# Fitting an antibody to a helical face of a RelE/StbE toxin

An arginine stood out from an otherwise acidic stretch of helix on the target, a RelE/StbE family addiction module toxin from Rhizobium. The binder was an antibody Fv. All structures and outcomes here were computed predictions, untested by experiment.

Target: MKLLWSAKAASDRKRAIQFIADKNVGAAIGQLDEIERQTDFLIDQPEIGRPGRIDGTRELVISRTSLIVIYRVRQKLKQVEILRLVHGAQKWPPKS

Starting design: VH: QVQLVQSGAEVKKPGASVKVSCKASGYEFTVYRMNWVRQAPRQGLEWMGKIYPDGGLTRYAQKFKDRVTMTRDTSTSTVYMELSSLRSEDTAVYYCARQERFPSGDALLYWGQGTLVTVSS VL: DIVMTQTPLSLSVTPGQPASISCRSSESLVYKNGTNWLYWYLHKPGQPPQLLIYLFSKRASGVPDRFSGSGSGTDFTLKISRVEAEDVGVYYCMQTMGELYTFGGGTKVEIK

Predicted structure:
């Protein structure tokens, strides 16, 4: 499987990491490491996240952070697509 | 193909600084962390620190944190390691190494050729 | 810092005989998914270090199958089933479980 970050998810990640880095560079590195390590596991184990609140998505809680990755599995394309990175599940999904 | 090409050997006096460059090619520079590792004569490998080229965040080994600075220039795909207040025990070969990603974990697979820094009076 | 302790410090091996190198970490290297963040390198003078084993047990591309890694948690072993002349050098374990990476002290392997 390939792992792909959507443009929105990449922006979410950058914003989250910049927010932490302004206060503590070591903590920002730590959270970036956790995000990358745990999302990279989706390449071999795309089902480790829970079924998502939006149909067709799954949710991976990033341990040792307050972040949740929203992703989908594109089985025919052999891809896992990361759609969003959100802080806690309290505001997910957004109001439509 | 991935290549890491380092700057040439340097001779320095105690108390000086040295800045070693590592030019990356053959891959998307900002996707992978870059590490610096050294080996002094008759010593083991020492990890000095890492830099994330996307954003320039750094993390340094405790031994070097007060003397080392790692920077990058994304326009030239180049990482720099500067070591200040040099001592004779800083005589070593200095390597840059690209940190892999899953499925290789955090392995250091691609290495520069090494840069000999000699510190002598 | 996670301390990595290698034993023995050196090995002198008859060609074709096995070799075994131990690496012990001061903290567990097991990650939540069962992955162990442990690596083995071979360093020959005049060359950059060469990755042999990643994630404690997986051989890097082009590394002969006579090299194998095993272990879990804090105790890891690199085995060479039949040592050849090209295997001479210093072997290092490395951990990336912590934010600060550390190498073991090295094990020199020589041919008798």
């Amino acid at each position: 499987m390939k792992l792909l970050w959507s443009a929105k998810a990449a922006s979410d990640r950058k914003r989250a990491i910049q927010f932490i880095a302004d206060k503590n560079v070591g903590a920002a590195i730590g959270q970036l490491d956790e995000i990358e390590r745990q999302t990279d596991f989706l390449i071999d184990q795309p089902e480790i996240g829970r079924p998502g609140r939006i149909d067709g998505t799954r949710e991976l809680v990033i341990s040792r952070t307050s972040l949740i990755v929203i992703y989908r599995v594109r089985q025919k394309l052999k891809q896992v697509e990361i759609l969003r990175l959100v802080h806690g599940a309290q505001k997910w999904p957004p109001k439509s | 193909q991935v290549q890491l090409v380092q700057s040439g050997a340097e001779v320095k006096k105690p108390g000086a600084s040295v800045k070693v460059s590592c030019k990356a090619s053959g891959y998307e520079f900002t996707v992978y962390r870059m590490n610096w590792v050294r080996q002094a004569p008759r010593q083991g490998l020492e990890w000095m620190g890492k830099i994330y080229p996307d954003g320039g965040l750094t993390r340094y080994a405790q031994k070097f944190k007060d003397r080392v600075t790692m920077t990058r220039d994304t326009s030239t795909s180049t990482v720099y390691m500067e070591l200040s207040s040099l001592r004779s025990e800083d005589t070593a070969v200095y390597y840059c190494a690209r940190q892999e990603r899953f499925p290789s974990g955090d392995a250091l697979l691609y290495w520069g050729q090494g840069t000999l820094v000699t510190v002598s009076s | 810092d996670i301390v990595m302790t290698q034993t023995p410090l050196s090995l002198s091996v008859t060609p074709g005989q096995p070799a075994s190198i131990s690496c012990r970490s001061s903290e567990s290297l097991v990650y939540k998914n069962g992955t162990n963040w442990l690596y083995w390198y071979l360093h020959k003078p005049g060359q950059p270090p060469q990755l042999l084993i990643y994630l404690f047990s997986k051989r890097a591309s082009g590394v002969p199958d006579r090299f194998s890694g095993s272990g879990s948690g804090t105790d890891f072993t690199l085995k060479i089933s039949r040592v050849e002349a090209e295997d001479v050098g210093v072997y290092y374990c490395m951990q990336t479980m912590g934010e600060l990476y550390t190498f073991g002290g090295g094990t020199k392997v020589e041919i008798k």

HC and LC mark the binder's heavy and light chains, each numbered sequentially; residues without a chain label belong to the target. Each mutant was built from, and compared with, the best design so far.

## The central arginine

The first mutant changed HC Asp106 to Glu in CDR-H3, where the aspartate formed a salt bridge with Arg37. The predicted gain was large, and the swap was kept. Glutamate preserved the bridge and also packed against Arg37, suggesting that its extra methylene gave a more comfortable reach.

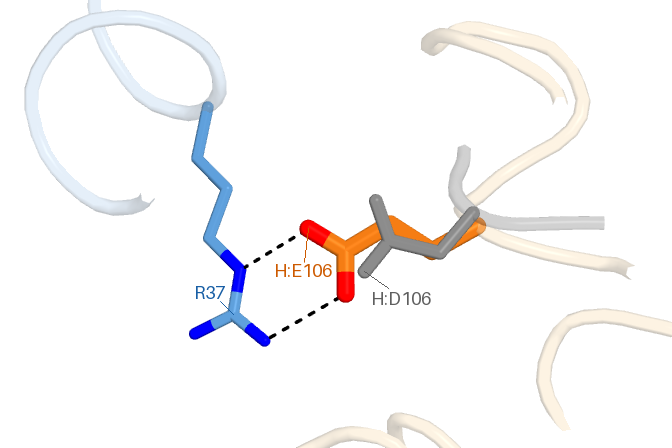
HC Asp106 to Glu beside Arg37, with the old side chain gray, the new one orange and the target blue. Dashes in these pictures mark polar contacts in a single prediction; the description keeps to bonds found in a majority of the models.

## CDR-H2 and the surface around Ile29

HC Thr58 to Ala altered a residue that only grazed Val25 and Ile29. It was predicted to boost binding and was carried forward. Alanine remained marginal, but HC Asp54 gained a salt bridge to Arg13 and HC Leu57 met Ala21, so the loop may have settled differently.

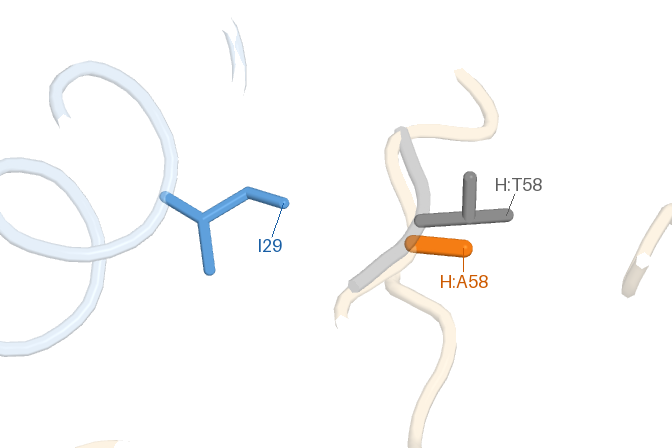
HC Thr58 to Ala near Ile29.

Next, HC Lys50 to Asn, HC Asp54 to Trp and HC Arg59 to His came together. The lysine had paired with Asp33, the aspartate with Arg13 and Lys14, and the arginine had rested on Gly26 and Ile29. The predicted effect was strongly negative. No reliable pose emerged; lost charge pairing was plausible, but no single swap could be blamed.

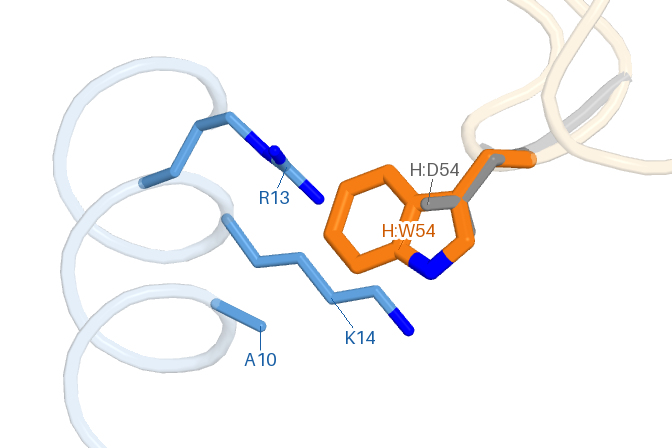
HC Asp54 to Trp, overlaid on the earlier design's pose, near Ala10, Arg13 and Lys14.

HC Gly55 to Phe added a side chain where there had been no consistent contact. A predicted gain followed, and the swap stayed. The ring lay against Lys14, Ile17 and Leu32, probably burying enough nonpolar surface to outweigh the loss of HC Asp54's bridge to Arg13.

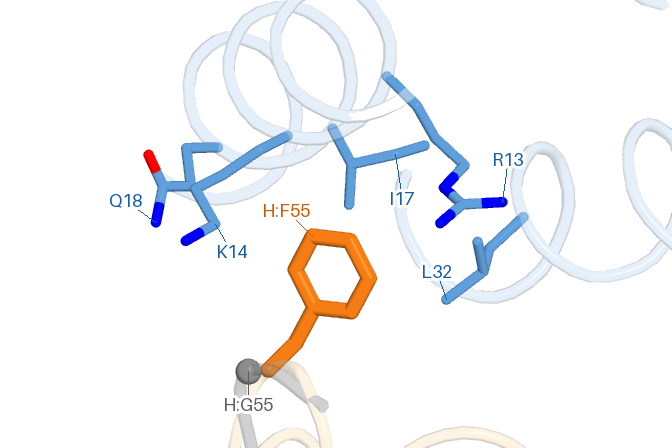
HC Gly55 to Phe among Arg13, Lys14, Ile17 and Leu32.

## The acidic helix and its margins

HC Arg101 to Tyr replaced a CDR-H3 residue that bridged Glu36 and Asp40. This was predicted to diminish binding. Tyrosine merely brushed both carboxylates, and a neutral ring presumably could not replace the positive charge between them.

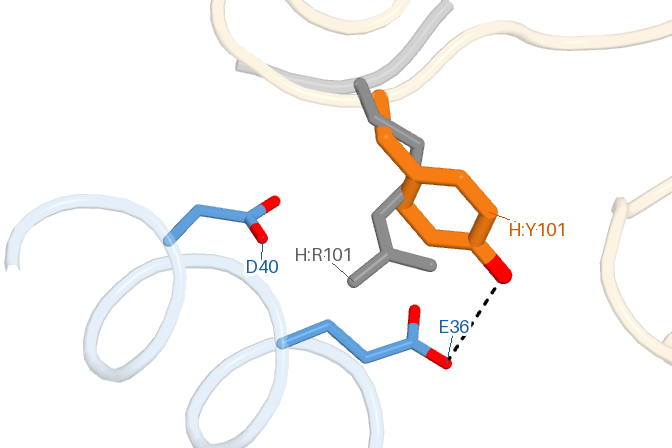
HC Arg101 to Tyr beside Glu36 and Asp40.

LC Leu100 to Thr changed a CDR-L3 position with no lasting target contact. The prediction hardly moved, and the swap was set aside. Threonine likewise found no steady partner.

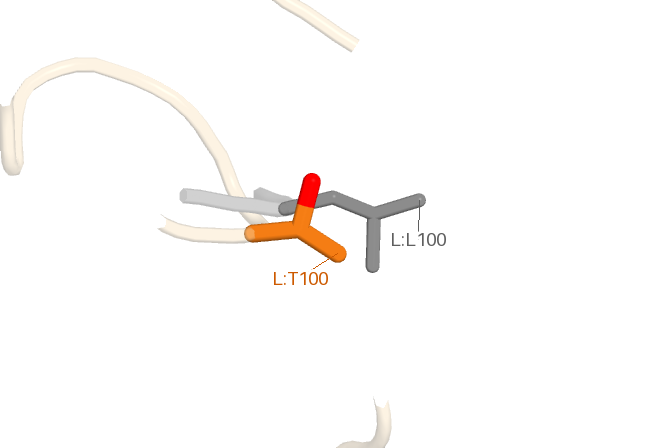
LC Leu100 to Thr, with no target residue close enough to draw.

HC Tyr52 to Asp removed a CDR-H2 ring that lay against Ile29, Leu32 and Asp33 and hydrogen-bonded to the last. The result was a predicted loss. Aspartate held only Leu32 and sat close to Glu36, suggesting both poorer packing and charge repulsion.

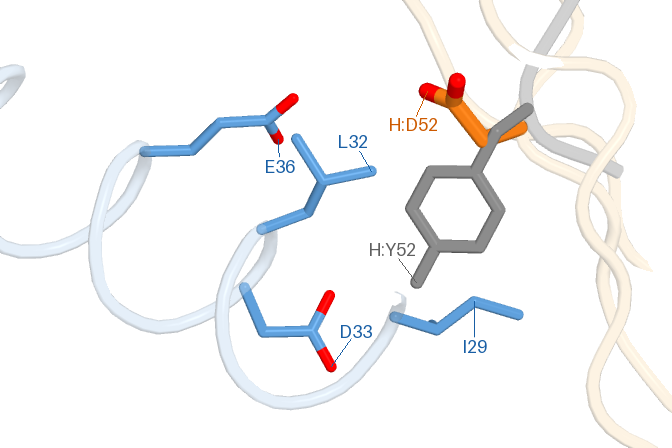
HC Tyr52 to Asp among Ile29, Leu32, Asp33 and Glu36.

HC Asp54 to Leu replaced a residue that by now had no stable partner. Predicted binding stayed level, so aspartate remained. Leucine only skimmed Arg13, apparently adding little.

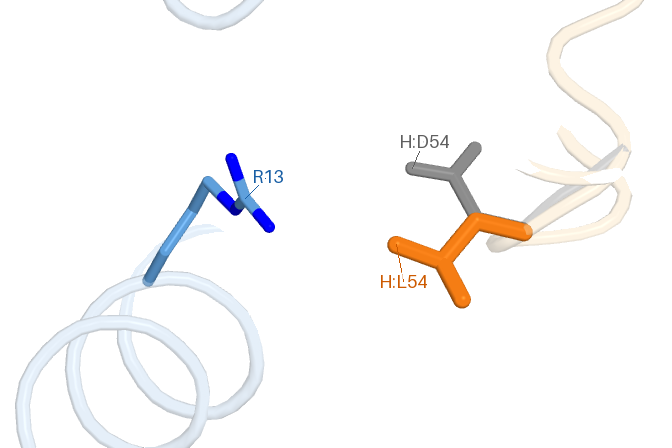
HC Asp54 to Leu near Arg13.

HC Phe102 to Met exchanged a CDR-H3 ring resting on Asp40, Phe41 and Asp44. The predicted effect was neutral, and phenylalanine stayed. Methionine touched only Asp40, while HC Phe55 picked up Arg13; the ring's wider contacts seemed dispensable or offset.

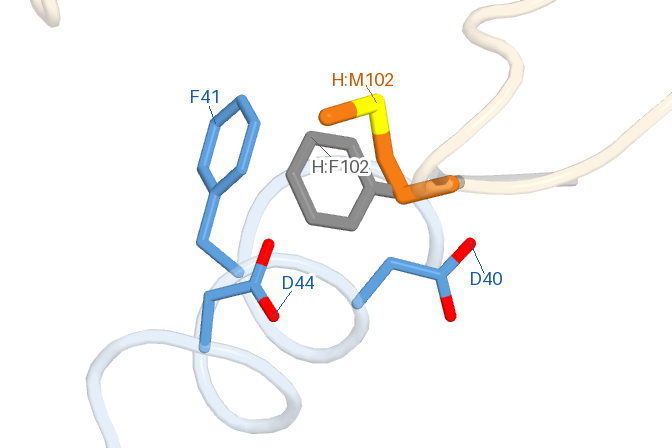
HC Phe102 to Met beside Asp40, Phe41 and Asp44.

HC Ala58 to Ser revisited a position at the fringe of Ile29. With little predicted change, alanine was retained. Serine only grazed Val25 and Ile29, so its hydroxyl appeared to offer nothing extra.

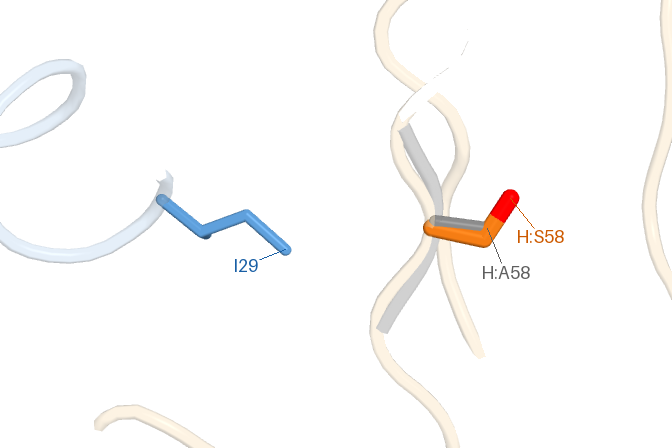
HC Ala58 to Ser near Ile29.

## The helix from Asp33 to Asp44

One mutant combined HC Asp54 to Leu, LC Trp37 to Phe and LC Leu100 to Thr. Of the old residues, only the CDR-L1 tryptophan made steady contact, against Arg37 and Phe41. The predicted effect was positive, and all three were kept. The smaller ring held Arg37 alone, while HC Tyr52 gained a hydrogen bond to Asp33's backbone and HC Phe55 reached Arg13. The other swaps had been neutral singly, which pointed toward LC Phe37, though a joint effect remained possible.

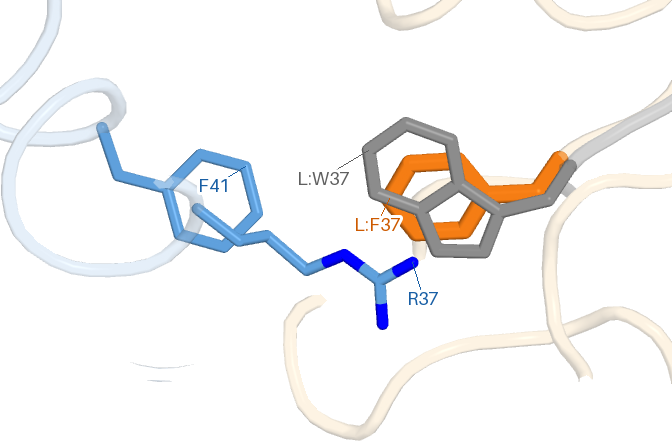
LC Trp37 to Phe beside the target's Arg37 and Phe41.

HC Lys50 to Tyr replaced a salt-bridge partner of Asp33. Predicted binding was essentially unchanged, and lysine stayed. Tyrosine hydrogen-bonded to Asp33 while HC Arg59 took up a bridge to it, which probably compensated.

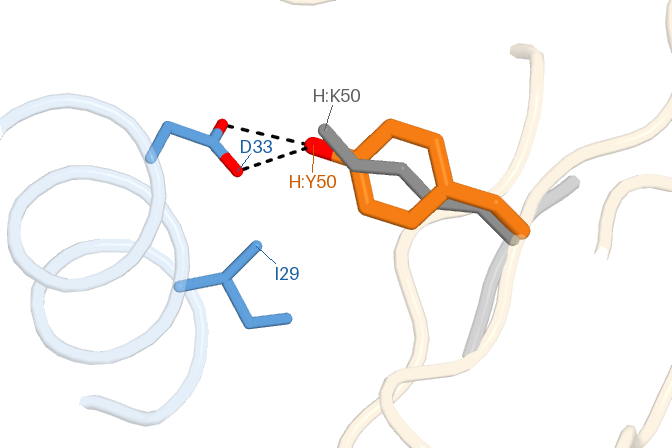
HC Lys50 to Tyr near Ile29 and Asp33.

HC Tyr52 to Lys was joined by HC Phe102 to Tyr and LC Thr96 to Asp. The old tyrosine had contacted Ile29, Leu32, Asp33 and Glu36, the phenylalanine Asp40 and Phe41, and the threonine's backbone Arg37. The predicted loss was large. Yet HC Lys52 bridged to Glu36, HC Tyr102 hydrogen-bonded to Asp44, and LC Asp96 bridged to Arg37. These polar additions may not have repaid the lost contacts with Ile29, Asp33 and Phe41, although the swaps' shares were unresolved.

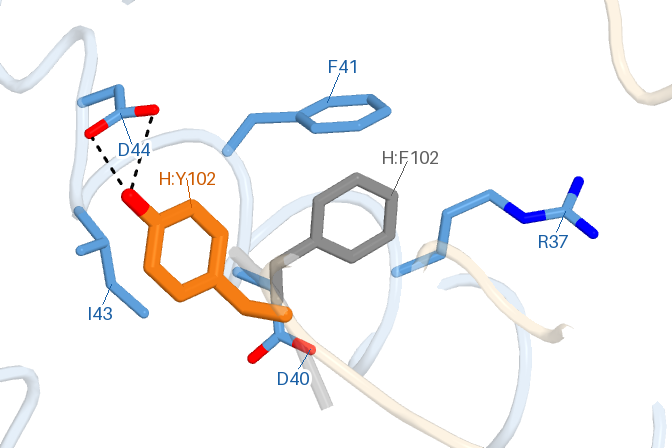
HC Phe102 to Tyr among Asp40, Phe41, Ile43 and Asp44.

Another mutant carried HC Phe55 to Gly, HC Ala58 to Ser and HC Phe102 to His. The outgoing residues had, respectively, covered Arg13, Ile17 and Leu32, brushed Ile29, and lain against Asp40 and Phe41. The combination was predicted to diminish binding. Histidine hydrogen-bonded to Asp44, while glycine left its patch uncovered. Given the earlier single swaps, losing HC Phe55 was the likeliest cause, though histidine was never tested alone.

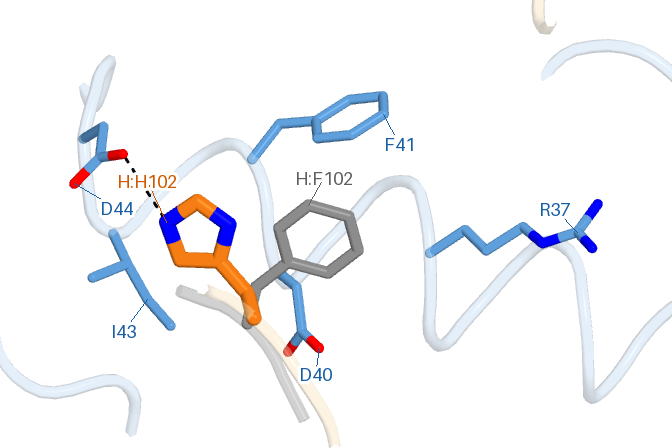
HC Phe102 to His among Asp40, Phe41, Ile43 and Asp44.

HC Pro103 to Tyr changed a CDR-H3 residue that scarcely reached Asp44. The predicted effect was negative. Tyrosine contacted Asp40 and Ile43, while LC Tyr31 lost its hydrogen bond to Gln38. The contacts did not clearly explain the result; perhaps proline had helped hold the loop's shape.

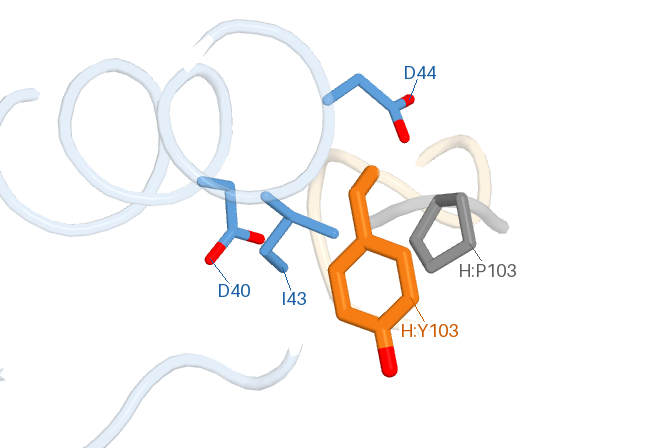
HC Pro103 to Tyr near Asp40, Ile43 and Asp44.

## The carboxylates facing the heavy chain

HC Arg33 to Lys, in CDR-H1, came with HC Tyr52 to Phe and HC Arg101 to Gln. HC Arg33 had bridged Asp33 and Glu36, HC Tyr52 had hydrogen-bonded to Asp33, and HC Arg101 had bridged Glu36 and Asp40. A large predicted loss resulted. Lysine kept both bridges, but phenylalanine lost the bonds to Asp33, and glutamine contacted its acids without a charge. The cumulative thinning of this polar network was the probable cost.

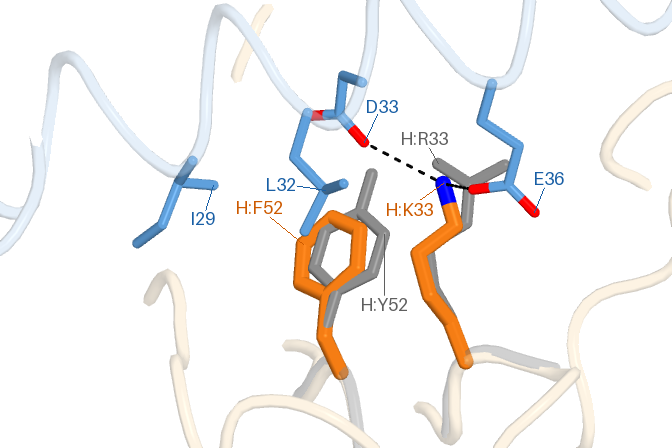
HC Tyr52 to Phe and HC Arg33 to Lys beside Ile29, Leu32, Asp33 and Glu36.

HC Arg33 to Pro, HC Arg59 to Lys and HC Arg101 to Met changed the same bridging arginines, plus one that touched Ile29 and bonded to Gly26's backbone. Together they were predicted to diminish binding sharply. The mutant could not be placed with confidence. Charge loss or backbone strain from proline might have contributed.

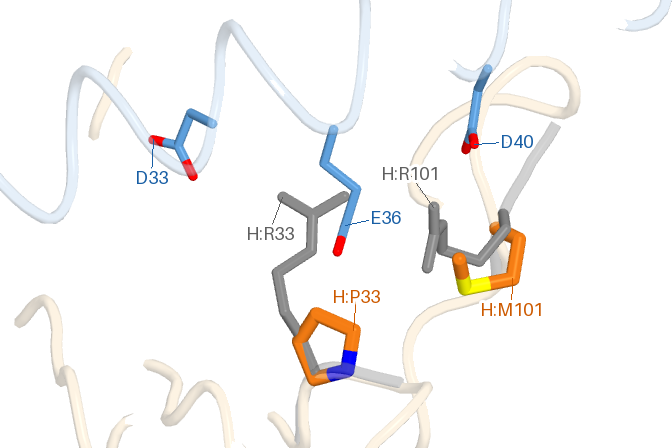
HC Arg101 to Met and HC Arg33 to Pro, overlaid on the earlier design's pose, near Asp33, Glu36 and Asp40.

## The CDR-L1 edge

LC Tyr31 to Phe altered a residue that hydrogen-bonded to Glu34 and Gln38 and leaned on Arg37 and Phe41. No appreciable change was predicted, and tyrosine stayed. Phenylalanine packed against Arg37, Gln38 and Phe41, implying that the hydroxyl contributed little.

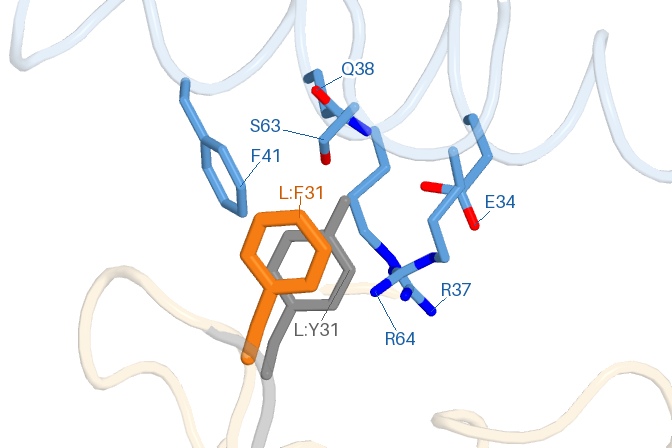
LC Tyr31 to Phe among Glu34, Arg37, Gln38 and Phe41.

## The whole interface

The best design overall carried HC Asp54 to Leu, HC Gly55 to Phe, HC Thr58 to Ala, HC Asp106 to Glu, LC Trp37 to Phe and LC Leu100 to Thr, for a large predicted gain over the start.

Final design: VH: QVQLVQSGAEVKKPGASVKVSCKASGYEFTVYRMNWVRQAPRQGLEWMGKIYPLFGLARYAQKFKDRVTMTRDTSTSTVYMELSSLRSEDTAVYYCARQERFPSGEALLYWGQGTLVTVSS VL: DIVMTQTPLSLSVTPGQPASISCRSSESLVYKNGTNFLYWYLHKPGQPPQLLIYLFSKRASGVPDRFSGSGSGTDFTLKISRVEAEDVGVYYCMQTMGETYTFGGGTKVEIK

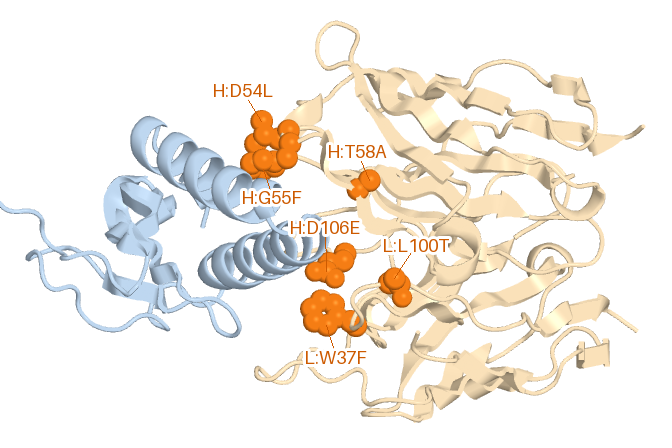
The final complex, with the target pale blue, the binder pale orange and side chains that differ from the start as orange spheres.

The predictions favored a binder that matched the helix's charges: positive side chains at HC 33 and HC 101 facing Asp33, Glu36 and Asp40, and glutamate rather than aspartate at HC 106 for Arg37. They also favored tyrosine at HC 52, spanning nonpolar surface and Asp33, phenylalanine at HC 55 over Ile17 and Leu32, a small residue at HC 58, and possibly the smaller ring at LC 37. HC 50 tolerated tyrosine, HC 102 methionine and LC 31 phenylalanine.

The predictions argued against putting an acid beside Glu36, neutralizing HC Arg101 or replacing HC Pro103 with tyrosine. New contacts alone did not ensure a predicted gain, particularly when they came at the expense of existing packing and hydrogen bonds.